# Side-chain replacements in a nanobody against plastocyanin

The target was plastocyanin from Sphingobium.

Target sequence: MGRFQSLATAIAGAALLAPPPAGATPRGHVVVIANMKFGPVPPHLKAGDTIIWINKDIIRHTATAKDQTFHVDLPPGGSGKTVVPGPGRHAFYCVYHPTMTGLLSASK

Starting nanobody, numbered sequentially along the chain: QVQLQESGGGLVQPGGSLRLSCAASGSGVRIILLGWYRQAPGKQREQVATINDTGVLDYADSVKGRFTISRDNAKNTVYLQMNSLKPEDTAVYYCNALTVDRGGRSAASWGQGTQVTVSS

Structure prediction before any mutation:
Amino acid sequence: MGRFQSLATAIAGAALLAPPPAGATPRGHVVVIANMKFGPVPPHLKAGDTIIWINKDIIRHTATAKDQTFHVDLPPGGSGKTVVPGPGRHAFYCVYHPTMTGLLSASK
Amino acid sequence: QVQLQESGGGLVQPGGSLRLSCAASGSGVRIILLGWYRQAPGKQREQVATINDTGVLDYADSVKGRFTISRDNAKNTVYLQMNSLKPEDTAVYYCNALTVDRGGRSAASWGQGTQVTVSS
């Protein structure tokens, strides 16, 4: 029953709103952290997409952008989400293990 | 919320030294990373040195061996000792804190900046 509520509101603004452009719907992507390494980062991320970080190590990690455009704290066995930042390359690392690094590339 | 108060900037000759301080205060959050960024005119802001809540340090390659970051845990205060200063170190230096609240939400906080000028 509660799942039906979202459908009715999309039509009320038809005179004032264009339909969203193709590709405007954010996608979810998973990055797994294990063995003191960030797993593969998907190559064609779009700004506004969601990254779901899953920490499979028994120690705390973070995924922290050097330019501060995203950060997530990941307790042992935990998970968290970030939003893919604006277009470009964003180096990131774990603040507890600075040699543990990755690269996130985003387009519009 | 975290408030950051910087001090210690100034004008110094090449080869000189300065010590920057940043006091962090606030409630309801845990500071997990504290440190310094800098921005020279016409350039992007860059990370200089950081220290996390377990004492792990990270330095930009351009300052390794010349700058030393340290922290007084009791005061949540971070220091940047800058030795052998060069004209290319001229920039506004910003204190930065990365925090996590009780709900696990992260935020970055910035100081107002302090000018460091290295010129003869």

All structures were computed, and the effect of each replacement was inferred from the predicted interface rather than measured.

## Trial 1: L33A

L33A probably made a far worse binder. In the starting design, L33 of the binder's CDR1 rested against V95 in a target loop. With alanine there, no reliable binding pose emerged. Leucine and valine make a natural hydrophobic pair, and a lone methyl group presumably could not fill the space. The starting sequence remained the working design.

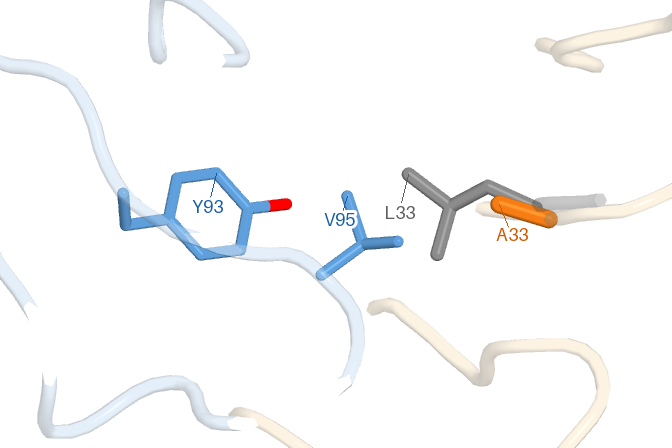
L33A laid onto the earlier pose, with the old side chain in gray, the new one in orange and target Y93 and V95 in blue. Throughout, dashed lines are the polar contacts of just the one model drawn; the text counts only contacts that most of the models share.

## Trial 2: N52S

The prediction placed N52S above the working design. The CDR2 asparagine had hydrogen-bonded to the backbone of target V95 and lain against target Y96. Serine gave up the bond but kept the ring contact, and binder V56 now reached Y96 as well. The smaller residue may have let CDR2 settle more closely around the tyrosine, outweighing the lost bond. N52S was carried forward.

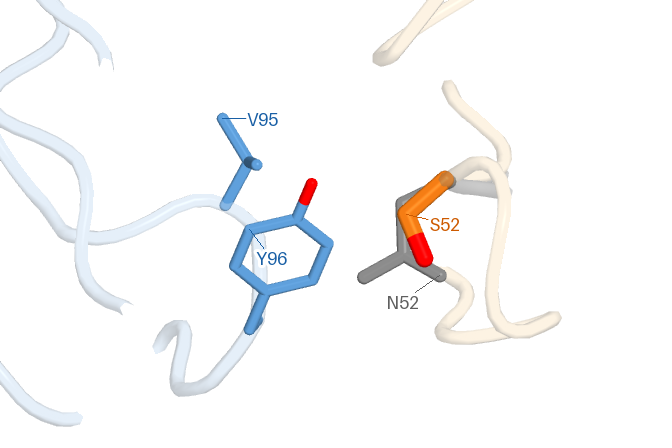
N52S beside target V95 and Y96.

## Trial 3: V56T

For V56T, the likely result was no change in binding. Threonine at this CDR2 position touched target Y96 and P98, just as valine had. The two side chains have nearly the same shape, with a hydroxyl in place of a methyl, so the site appeared to tolerate some polarity when size was preserved. Valine was retained.

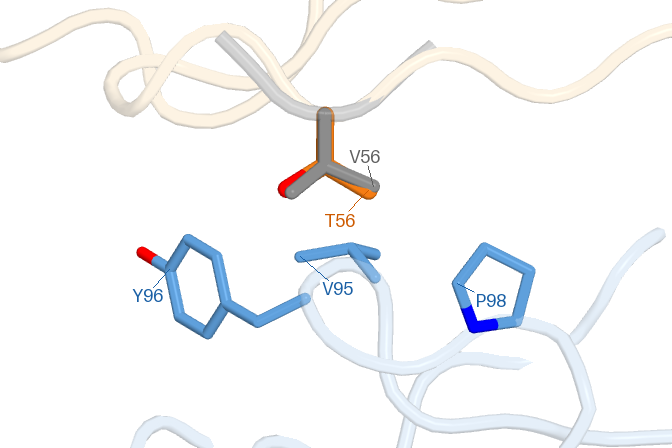
V56T with target V95, Y96 and P98.

## Trial 4: S106G

S106G was expected to weaken binding. S106 in CDR3 had lain against H71 on a target strand, whereas glycine only grazed it. Removing even this small side chain took away contact surface and may also have loosened the loop. The working design kept its serine.

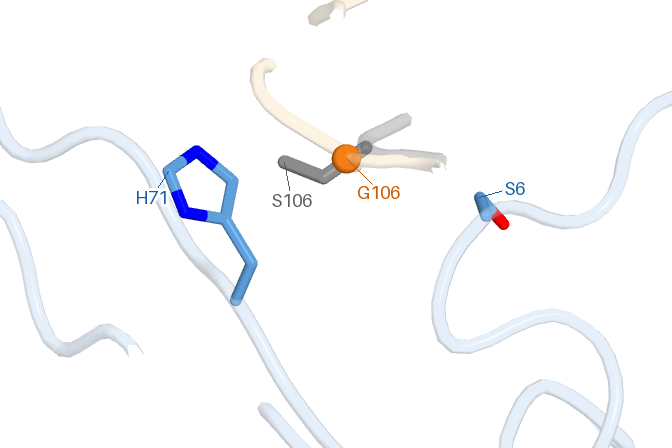
S106G with target S6 and H71, the old binder laid onto the new pose.

## Trial 5: L98Y

L98Y ranked far below the working design in the prediction. Binder L98, also in CDR3, had pressed against target H71, and the tyrosine variant yielded no dependable pose. Although tyrosine can stack with histidine, its long, rigid side chain may not have fitted a space suited to leucine. The replacement was dropped.

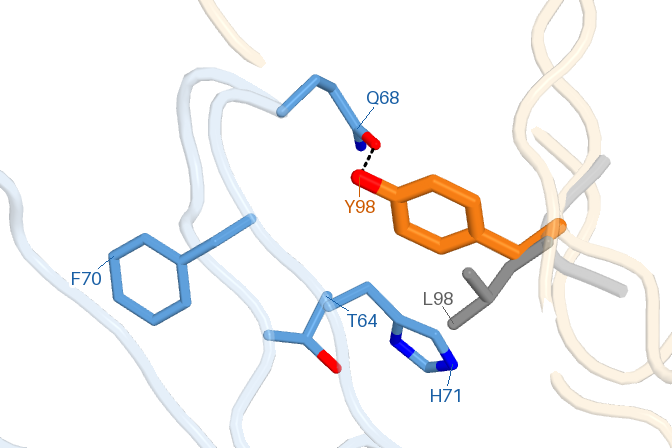
L98Y among target T64, Q68, F70 and H71.

## Trial 6: T54R

In short, T54R was likely to improve binding. The CDR2 threonine had touched only target Y96. Arginine kept that contact and extended to target R60, while elsewhere binder Y37 lost its hydrogen bond to target Q68.

Bringing two positive charges together would ordinarily carry a cost. Arginines can nevertheless stack their flat guanidinium groups, especially where water screens the charge, and the added contact may have outweighed the repulsion. T54R joined N52S in the working design.

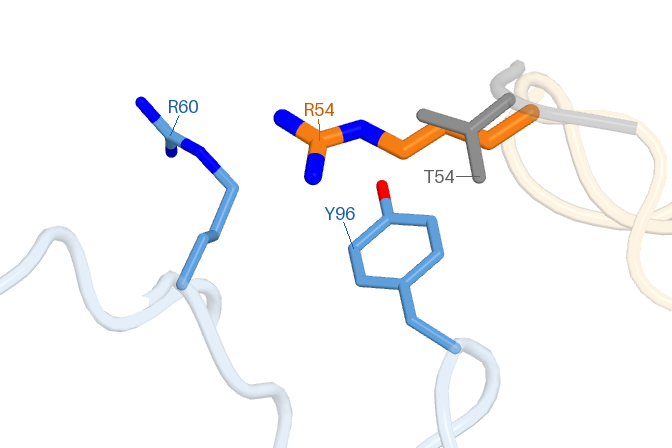
T54R beside target R60 and Y96.

## Trial 7: V56M

The V56M variant was probably a worse binder. Methionine preserved the contacts with target Y96 and P98, and others appeared: binder I32 met target H71, binder D58 met target Y93, and binder Y37 regained its bond to target Q68. These gains did not explain the decline. Since threonine had been tolerated, position 56 may have preferred a compact, branched side chain to a long, flexible one. Valine stayed.

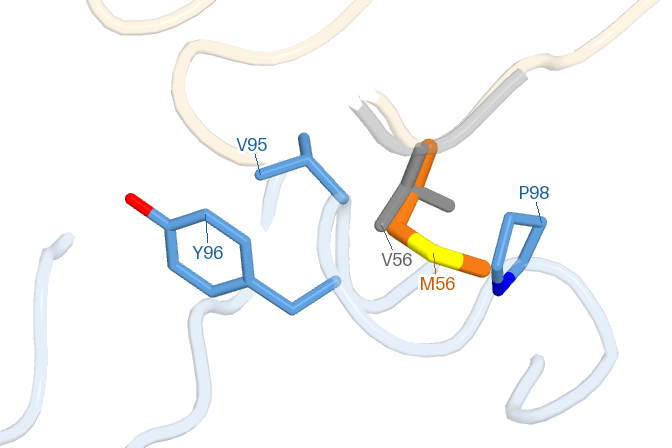
V56M with target V95, Y96 and P98.

## Trial 8: L57I

The computed comparison put L57I below the working design. L57 in CDR2 had only brushed target P98, and isoleucine made no consistent contact with the target. So marginal a loss hardly accounted for the result, though branching nearer the backbone might have disturbed the neighboring binder residues V56 and D58. Leucine was kept.

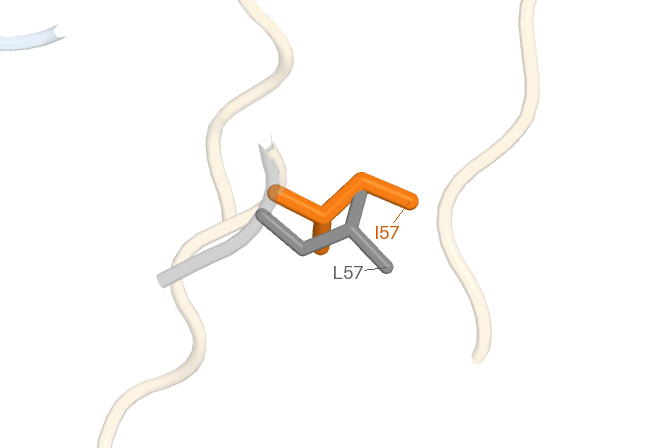
L57I, with no target residue near enough to be drawn.

## Trial 9: A107G

A107G likely left binding about the same. Neither alanine nor glycine at this CDR3 position touched the target consistently, which plausibly made the methyl group dispensable. The hydrogen bond from binder Y37 to target Q68 reappeared without evident benefit. The replacement was not adopted.

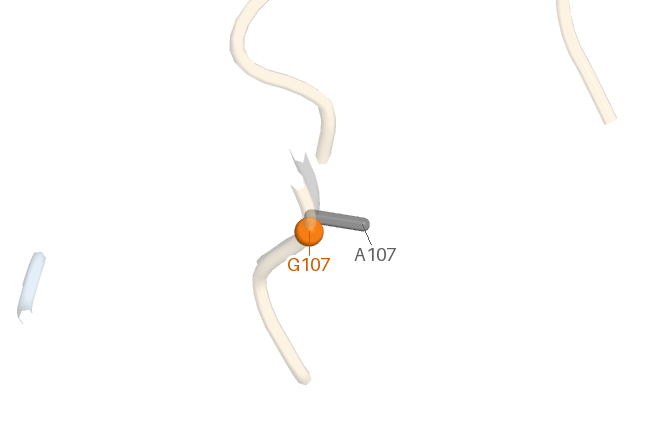
A107G, with no target residue within drawing range.

## Trial 10: A108P

A108P probably gave a better binder. Proline lay against target Q68, as the CDR3 alanine had, and the bond between binder Y37 and that glutamine returned. The same bond had returned in trials 7 and 9 without an improvement, so it was unlikely to be the whole explanation. Proline restricts the backbone and may have held CDR3 in a suitable shape while offering Q68 more surface. The working design became N52S/T54R/A108P.

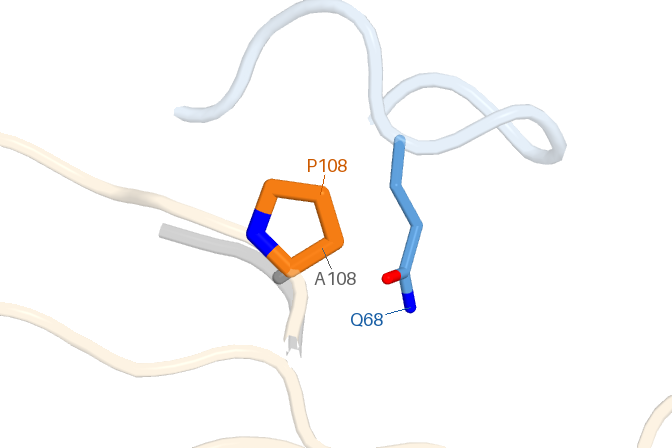
A108P next to target Q68.

## Trial 11: D53V

Modelling placed D53V far below the working design. D53 in CDR2 had both touched target Y96 and hydrogen-bonded to it. Valine retained the touch but could not form the bond, and binder Y37 also lost its bond to target Q68. A carboxylate is a good acceptor for a tyrosine hydroxyl, and nonpolar contact was apparently no substitute. Aspartate remained.

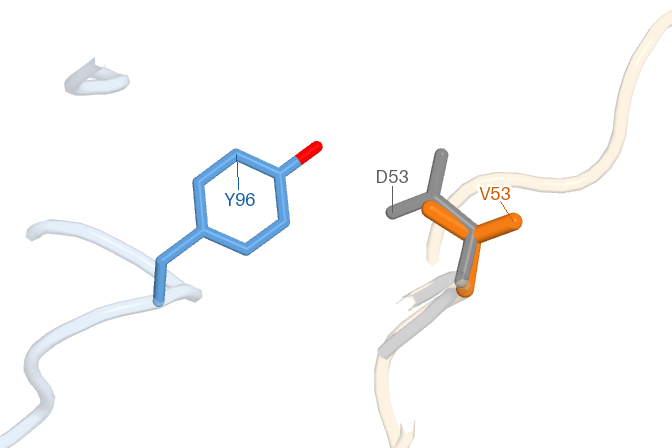
D53V beside target Y96.

## Trial 12: S52I

For S52I, the forecast was much weaker binding. The CDR2 serine had sat against target Y96, while the isoleucine variant could not be placed on the target with confidence. Together with the earlier gain from shortening asparagine to serine, this suggested a tight site with little room for a bulky, branched side chain. Serine was kept.

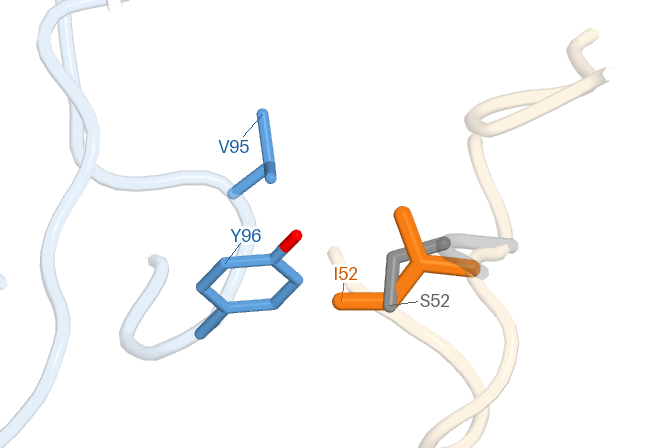
S52I laid onto the earlier pose, near target V95 and Y96.

## Trial 13: D58L

D58L was probably a neutral change for binding. The CDR2 aspartate had formed a salt bridge with target K66 and touched target P98. Leucine lost the bridge, kept the P98 contact and added one with target Y93, while binder Q47 lost its hydrogen bond to K66. New hydrophobic packing may have offset the polar losses, since exposed salt bridges often contribute only modestly. The working design retained D58.

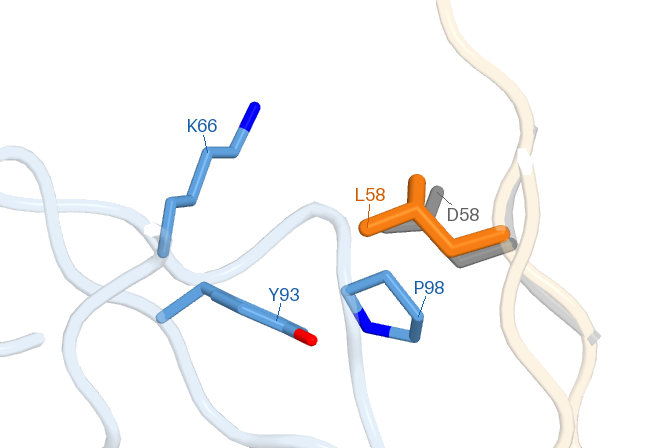
D58L among target K66, Y93 and P98.

## Trial 14: L98P

L98P fell far below the working design in the predicted ranking. By this stage the CDR3 leucine touched both Q68 and H71 of the target. Proline reached only H71, and binder S106 lost its own contact with that histidine. New contacts from binder I32 to target D73 and Y96, and from binder V100 to H71, did not compensate.

Proline, which is short and lacks a backbone NH, may have distorted CDR3. With tyrosine also faring badly, the position seemed to need leucine's particular size and shape, and leucine stayed.

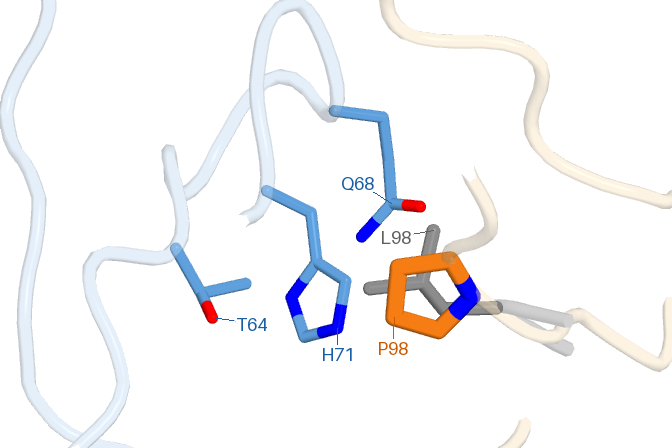
L98P with target T64, Q68 and H71.

## Trial 15: N96Q

The short verdict on N96Q was that binding would likely be far worse. Glutamine preserved the CDR3 asparagine's hydrogen bond to target Q68 and added packing against it. Binder S106 gained a bond to the backbone of target H71, but binder L98 lost touch with Q68. These changes did not readily explain so large a drop, although the extra methylene may have crowded Q68 away from the leucine. Asparagine was retained.

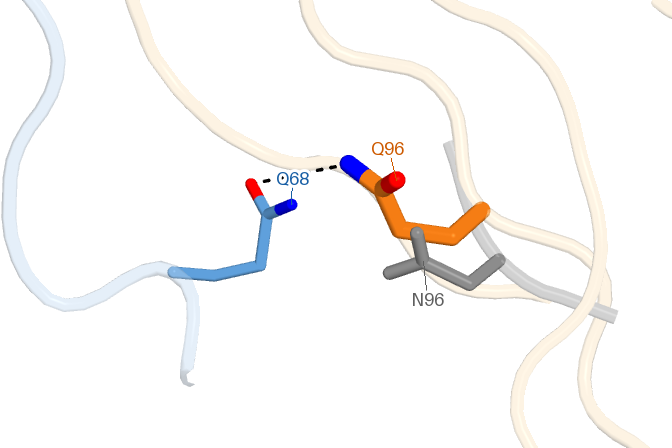
N96Q next to target Q68.

## Trial 16: R54I

R54I probably produced a worse binder. Isoleucine at this CDR2 position kept the contact with target Y96 but lost the one with target R60, so relieving the close approach of like charges brought no net gain. Both threonine and isoleucine fell short of R60, which supported the inference that arginine's reach was useful. Arginine stayed.

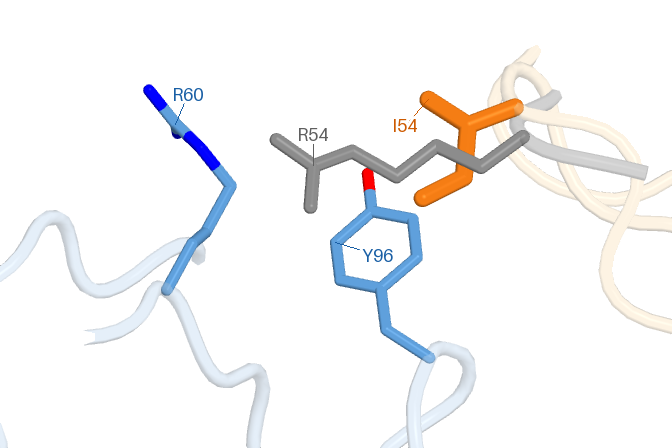
R54I beside target R60 and Y96.

## The final design

The best design overall was N52S/T54R/A108P. It had a confidently modelled interface and was predicted to bind far better than the starting nanobody.

Final sequence: QVQLQESGGGLVQPGGSLRLSCAASGSGVRIILLGWYRQAPGKQREQVATISDRGVLDYADSVKGRFTISRDNAKNTVYLQMNSLKPEDTAVYYCNALTVDRGGRSAPSWGQGTQVTVSS

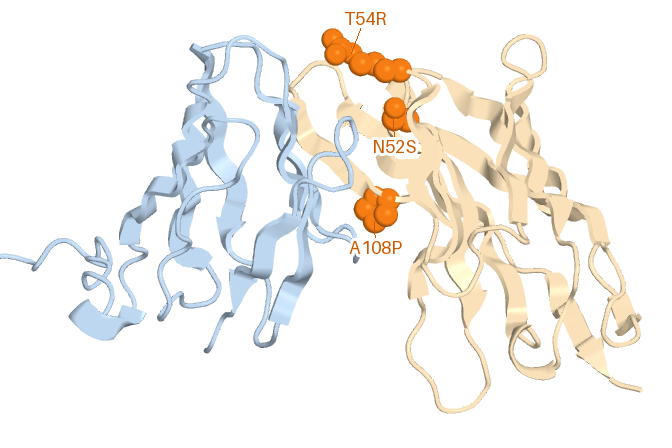
The final complex, with the target in pale blue, the binder in pale orange and the side chains of N52S/T54R/A108P as orange spheres.

## What the target asked of a binder

Around the target loop bearing V95, Y96 and P98, the predictions favored a leucine-sized hydrophobic residue at binder position 33, a small serine at 52, a hydrogen-bonding aspartate at 53 and a compact valine or threonine at 56. At 54 they favored an arginine long enough to reach target R60, despite the shared charge. Position 57 did better with leucine than isoleucine, while 58 accepted either a salt bridge to target K66 or hydrophobic contact with target Y93.

Around target Q68 and H71, they favored the binder's short amide at 96, leucine at 98, serine over glycine at 106 and proline at 108. Framework residues Y37 and Q47 supplied hydrogen bonds to target K66, Q68 and Y93, but neither was replaced, so their importance went untested.

The predictions argued against trimming the binder's side chains at 33 or 106, enlarging those at 52, 56 or 96, removing the hydrogen-bond acceptor at 53, and placing tyrosine or proline at 98. Overall, they favored side chains of the right size and shape over a simple accumulation of contacts.